# A minibinder interface for a Parcubacteria nucleotidyltransferase domain

A site that mixes exposed hydrocarbon, acidic side chains and open backbone groups poses a problem of balance. Covering nonpolar surface releases water, but a polar group buried along with it needs a new partner. The target here, a polymerase beta nucleotidyltransferase domain-containing protein from the Parcubacteria group, presented such a site to a helical minibinder of 77 residues.

Target sequence: MFMTETLKKIADTAKPILEKYGVSYAGVFGSHARGDARPDSDVDILVSLGKKPFSIWDFIGFKNELSDNLKKPVDLVSDKAINPYFRDYIFRDLKTIYGTR

Starting binder: MSVDERVRELIEKIENARSASEESRNALELIEILGKEKVRELAREKLSEIFQNNYTPEGWEKMLEALKEIGEKFLRR

All structures and all changes in binding came from prediction, not from measurement.

At the start, the binder's helix 2 lay across the target's acidic D42, D44 and D75 and the nonpolar face formed by its I56, W57, F59 and I60. Helix 4, helix 5 and the loop between them met the neighbouring surface. Each trial made one replacement in the parent sequence, meaning the best design up to that point, and was compared with it.

## The start of helix 2

In trial 1, E23Q scored about level with the parent sequence. The glutamate had hydrogen-bonded to target N83 and rested against target F86, whereas glutamine only grazed F86. Neither the charge nor the hydrogen bond appeared to contribute much, and the parent sequence was unchanged.

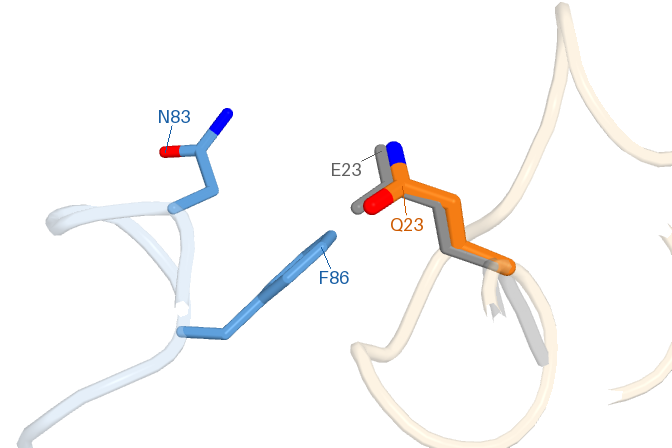
E23Q beside target N83 and F86, with the old side chain in gray, the new one in orange and target residues in blue. Dashes in these pictures mark polar contacts in a single prediction; the text counts only contacts that most of the models share.

In trial 2, E23P was predicted to bind far worse. The binder could not be placed reliably on the target. Since glutamine had given up the same hydrogen bond harmlessly, the likely cause was the backbone: proline lacks an amide hydrogen and can distort a helix.

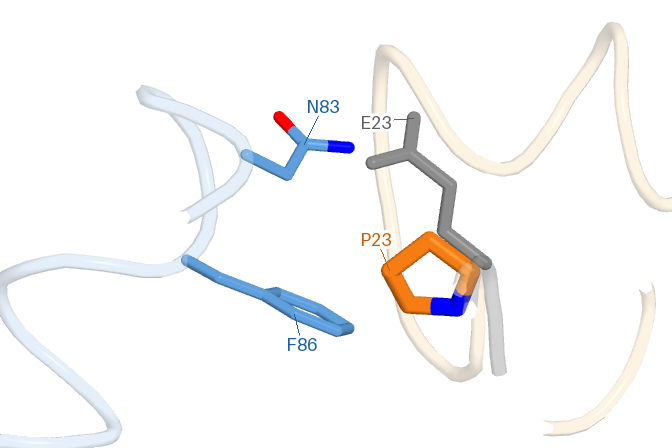
E23P with target N83 and F86.

## The loop and its flanks

Trial 3, Y55F, scored above the parent sequence and was carried forward. The loop tyrosine had touched target L49 and K80 and hydrogen-bonded to the backbone of target F54. Phenylalanine lay among the target's L49, F54, I56, F59 and S78. Removing the hydroxyl probably let the ring settle into this largely nonpolar pocket, outweighing the loss of the hydrogen bond and of binder F51's contact with target S55.

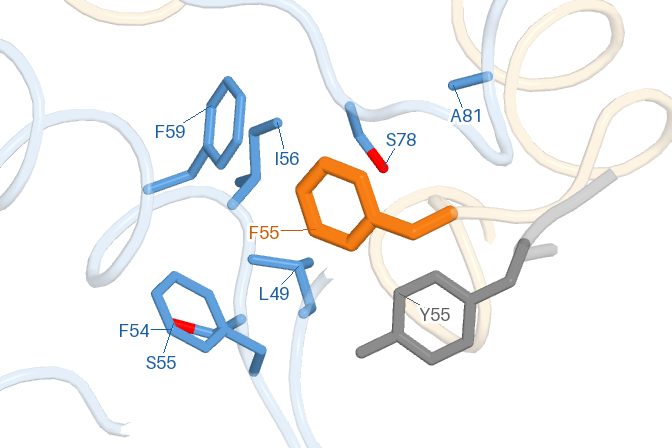
Y55F among target L49, F54, I56, F59 and S78.

With W60S, trial 4 scored far below the parent sequence. Both side chains reached target A81 from helix 5, but binder F55 lost touch with target I56 and F59, while binder L47 gained a contact with target W57. The large indole may have supported the binder's structure around the loop.

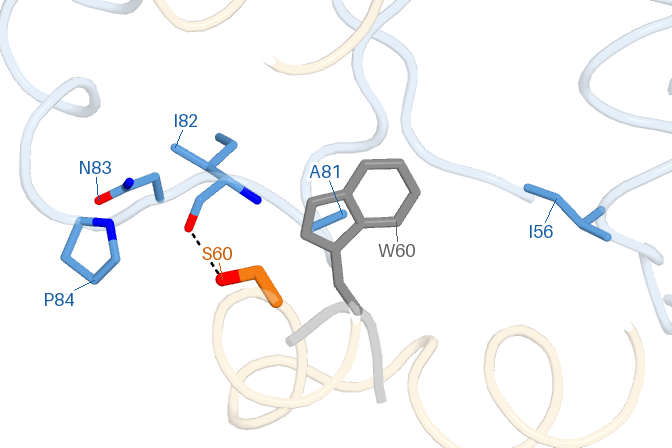
W60S near target I56, A81 and P84.

R44S, in trial 5, was predicted to bind better and joined Y55F in the parent sequence. This arginine, in the loop before helix 4, had leaned on target W57 in the starting design but no longer held a lasting contact. Serine made none either, so the contacts did not explain the gain.

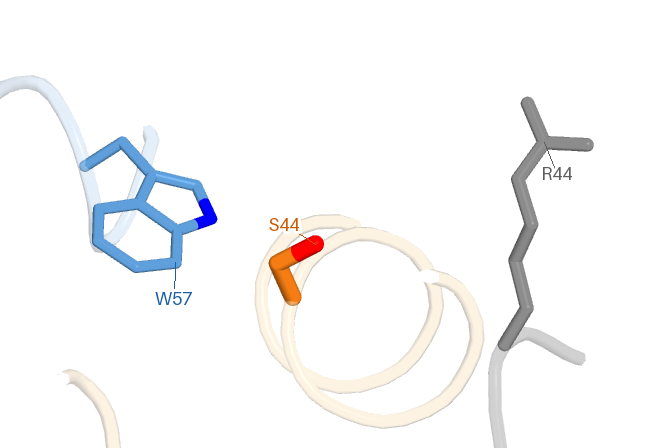
R44S near target W57, with the old binder superimposed on the new pose.

## The face of helix 2 and the loop pocket

Trial 6 made the replacement L28G, which scored far below the parent sequence. Leucine had extended from helix 2 onto target I56, F59, I60 and K63, and with glycine no dependable model of the complex emerged. Glycine removes that nonpolar cover and also favors helices poorly, so both effects may have counted.

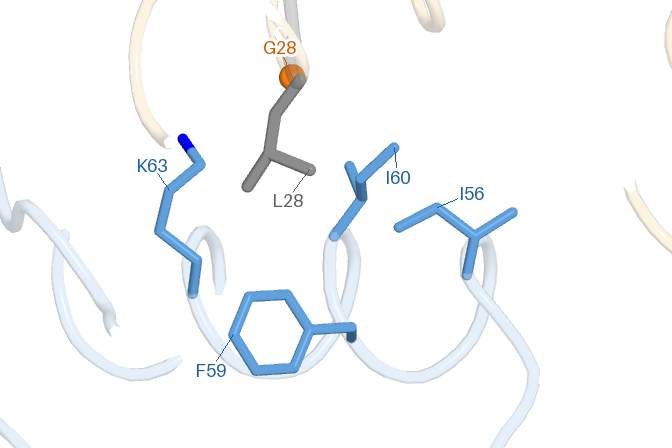
L28G facing target I56, F59, I60 and K63.

S21Q left predicted binding essentially unchanged in trial 7 and was not adopted. Serine had hydrogen-bonded to target D44 and touched target D75. Glutamine lay against the target's F29, D44 and D75 without that bond, and binder L42 met target W57. Broader contact may have offset the lost polar interaction.

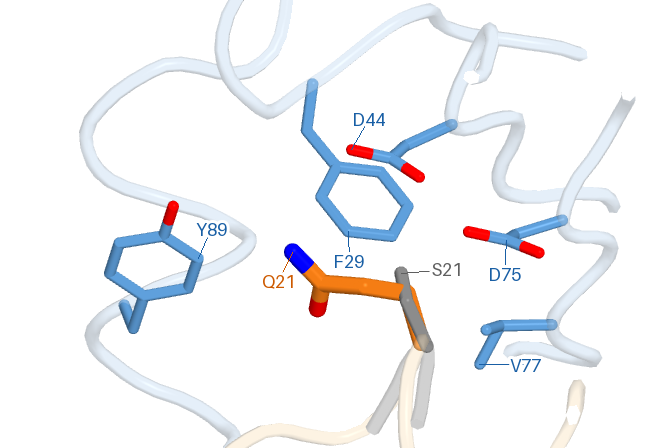
S21Q beside target F29, D44 and D75.

Trial 8, F55Y, was predicted to bind worse. The restored tyrosine regained its hydrogen bond to the target F54 backbone and its contact with target K80, but left target F59 and S78. New contacts from binder F51 to target S55 and F59, and from binder Q52 to target S55, did not compensate. This agreed with trial 3, now with R44S present.

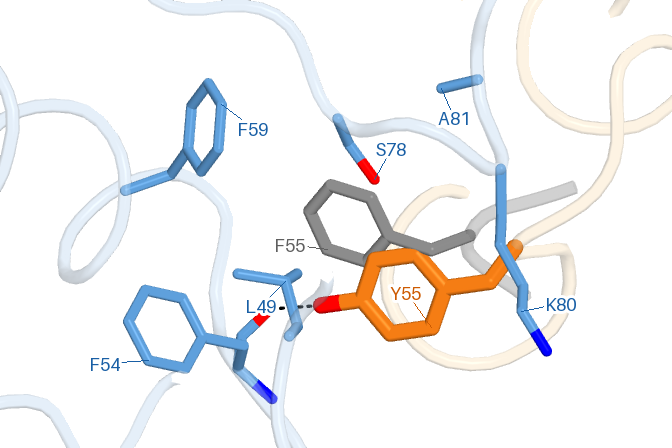
F55Y among target L49, F54, F59, S78 and K80.

In trial 9, S24L scored far below the parent sequence. Serine had hydrogen-bonded to the backbone of L76 in a target strand, while the leucine variant had no trustworthy placement. Leucine's side chain cannot make that bond and was probably too large for the gap, though the trial did not separate these causes.

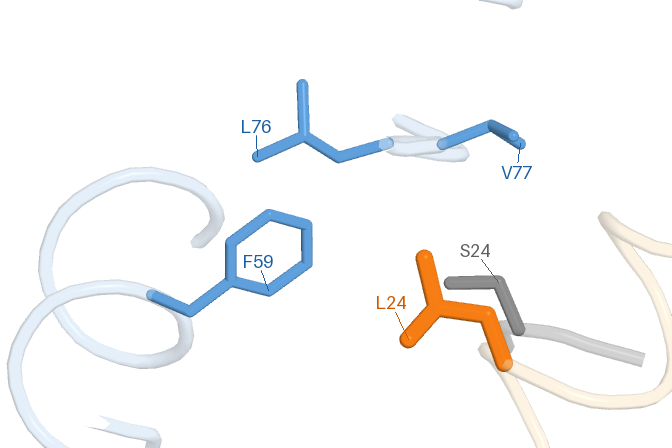
S24L opposite target F59, L76 and V77.

## Helix 4 and the following loop

L47I, in trial 10, scored about the same as the parent sequence and was set aside. Neither isomer consistently reached the target from helix 4, and the exchange preserved size and hydrophobicity.

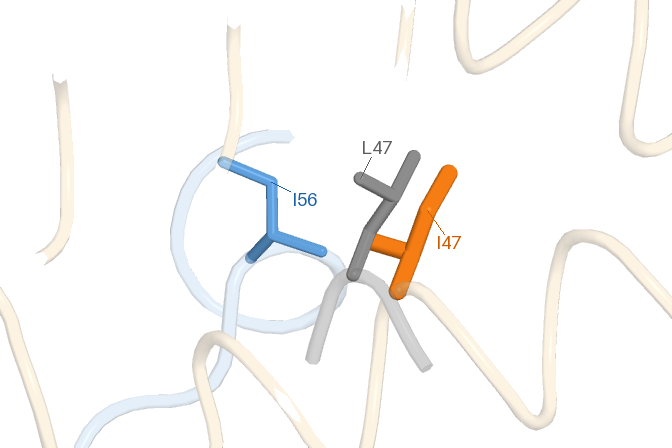
L47I with target I56.

Trial 11, T56I, was predicted to bind far worse. The loop threonine had only brushed target K80 and A81. The new isoleucine instead pressed against the target's I56 and F59, while binder F55 lost target L49 and binder I31 lost target I60. The added hydrophobic group seemed to compete for surface that was already covered, displacing other contacts.

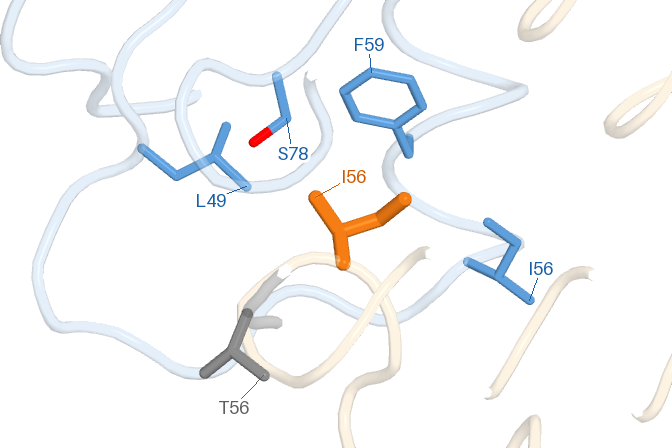
T56I near target L49, I56, F59 and S78, with the old binder overlaid on the new pose.

In trial 12, N54P scored far above the parent sequence and was carried forward with Y55F+R44S. Asparagine had made no persistent contact, whereas proline rested on target I56. Backbone-to-backbone hydrogen bonds appeared between binder F51 and target I56 and between binder Q52 and target S55. Binder M63 also reached target I56, although binder L28 lost target K63. Proline restricts backbone rotation, and it plausibly held the loop and the end of helix 4 in a shape that matched the target's main chain.

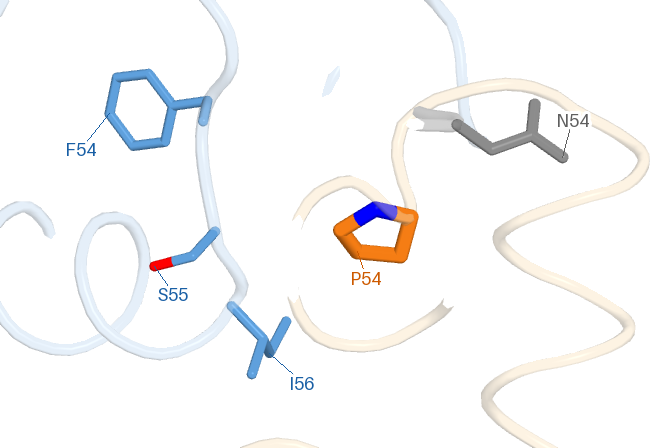
N54P beside target F54, S55 and I56, with the old binder superimposed on the new pose.

## The approach to helix 2 and its middle

S19D made no appreciable difference to predicted binding in trial 13, so serine stayed. Either residue, just ahead of helix 2, merely skimmed target F86. Contacts gained between binder L28 and target K63 and between binder P54 and target S55 brought no evident benefit.

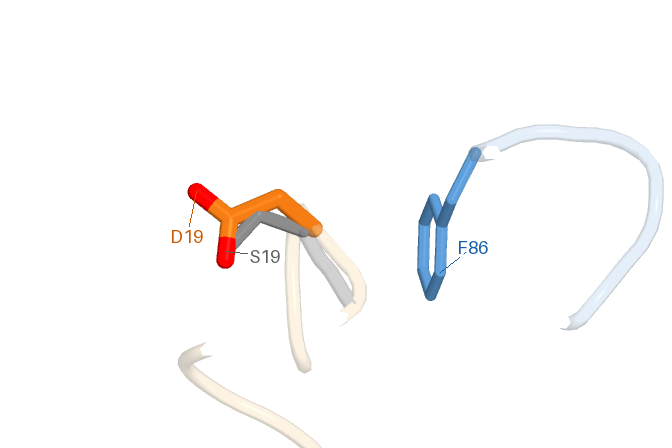
S19D near target F86.

Trial 14, L28D, scored below the parent sequence. Leucine had covered target I56, F59 and I60. Aspartate touched only target I60 and K63, and the salt bridge from binder E32 to that lysine disappeared. As with glycine, the likely cost was lost hydrocarbon cover, here along with a charge placed against nonpolar surface.

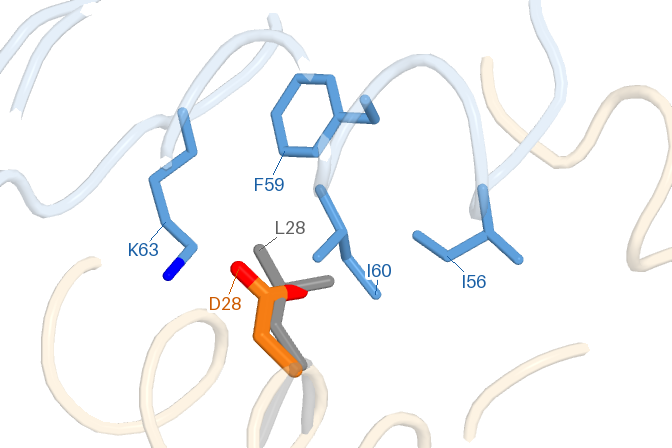
L28D facing target I56, F59, I60 and K63.

## The loop pocket and helix 5

In trial 15, F55W scored on a par with the parent sequence and was not taken up. Tryptophan kept phenylalanine's pocket contacts, reached target A81 and hydrogen-bonded to the target F54 backbone. Binder P54 lost target I56, while binder L28 regained target K63. Unlike tyrosine, tryptophan made the hydrogen bond while still filling the pocket, suggesting that tyrosine's drawback had been the placement of its ring.

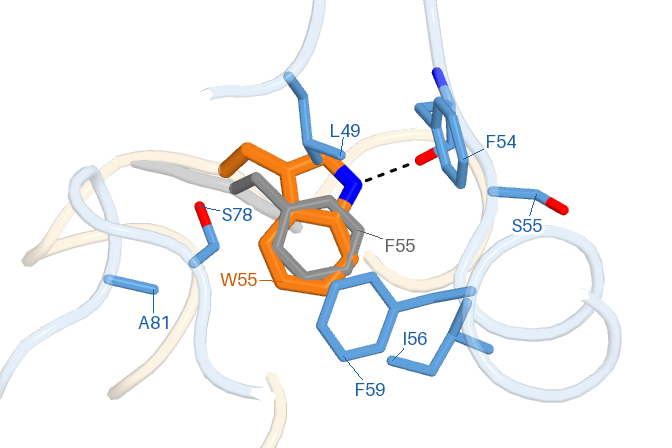
F55W among target L49, F54, I56, F59, S78 and A81.

F55L, in trial 16, was predicted to bind about as well as the parent sequence, which kept phenylalanine. Leucine retained target L49, F54, F59 and S78 but not I56. Elsewhere, binder L28, P54 and P57 picked up target K63, S55 and K80, respectively. The pocket apparently did not require an aromatic ring.

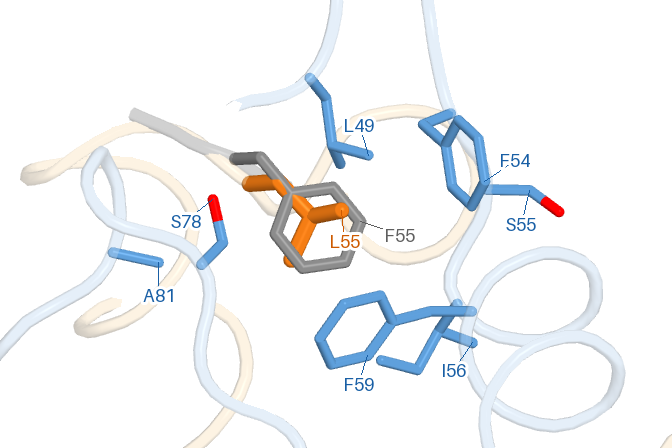
F55L among target L49, F54, I56, F59 and S78.

Trial 17, F55K, scored far below the parent sequence. Lysine left the pocket and made only glancing contact with target K80. The binder also lost the E32 salt bridge to target K63, the V39 contact with target W57 and the Q52 backbone bond to target S55. The cost of burying a charge probably kept lysine out, loosening the wider interface.

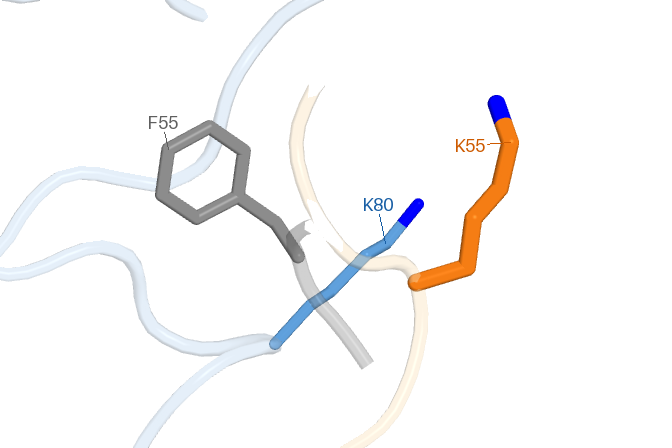
F55K near target K80, with the old binder overlaid on the new pose.

With W60T, trial 18 was predicted to bind far worse. Threonine still touched target A81. Binder E32 lost its salt bridge to target K63, while binder L28 gained that lysine and binder P54 gained target S55. These shifts hardly explained so large a drop, but together with W60S the result suggested a structural need for tryptophan's bulk.

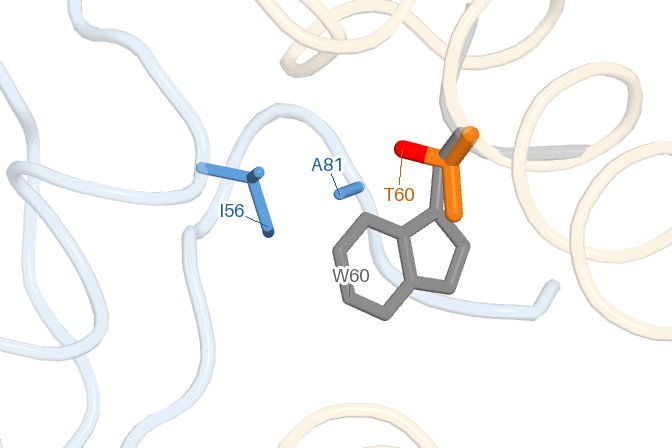
W60T near target I56 and A81.

In trial 19, P54M scored below the parent sequence. Methionine still met target I56, but binder L28 lost that residue, binder K36 lost target W57, and binder E32 no longer paired with target K63. Proline's advantage over both asparagine and methionine therefore seemed to owe something to backbone restraint, beyond nonpolar contact.

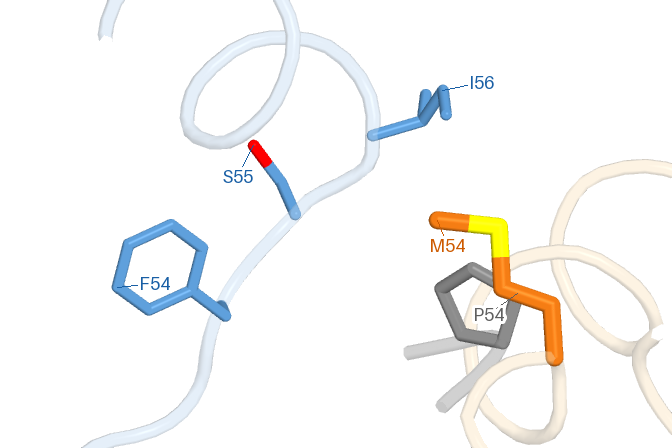
P54M beside target F54, S55 and I56.

## The whole interface

The best design overall was R44S+N54P+Y55F, reached in trial 12 and predicted to bind far better than the start. Its interface was modelled with confidence.

Final binder: MSVDERVRELIEKIENARSASEESRNALELIEILGKEKVRELASEKLSEIFQNPFTPEGWEKMLEALKEIGEKFLRR

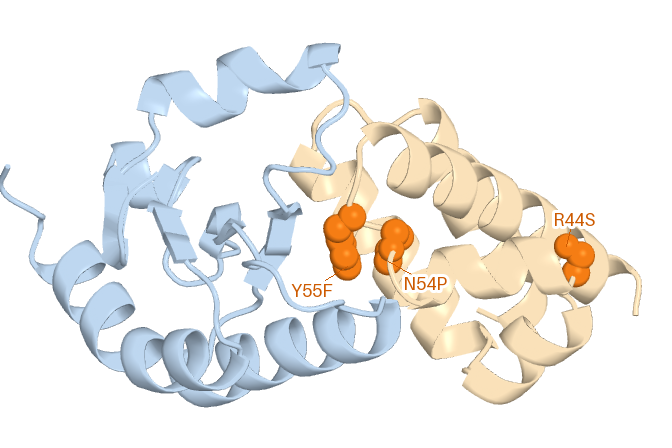
The final complex, with the target in pale blue, the binder in pale orange and the side chains of R44S+N54P+Y55F as orange spheres.

The predictions favored a binder that covered the target's I56, F59 and I60 from both helix 2 and the loop. On the binder, that meant leucine at 28, a nonpolar pocket filler at 55 (phenylalanine, leucine or tryptophan) and proline at 54, where it accompanied backbone pairing with target S55 and I56. They also favored a small hydrogen-bonding serine at binder position 24, a bulky tryptophan at 60 and, for unclear reasons, serine over arginine at 44. Salt bridges from binder R25 to target D42 and D75 and from binder E32 to target K63 bordered the modelled interface, and binder A20 and I31 added nonpolar cover, but these positions were never varied.

Binder positions 19, 21, 23 and 47 accepted mild replacements without predicted gain. The predictions disfavored proline at 23 within helix 2, leucine at 24, glycine or aspartate at 28, tyrosine or lysine at 55, isoleucine at 56 and small polar side chains at 60.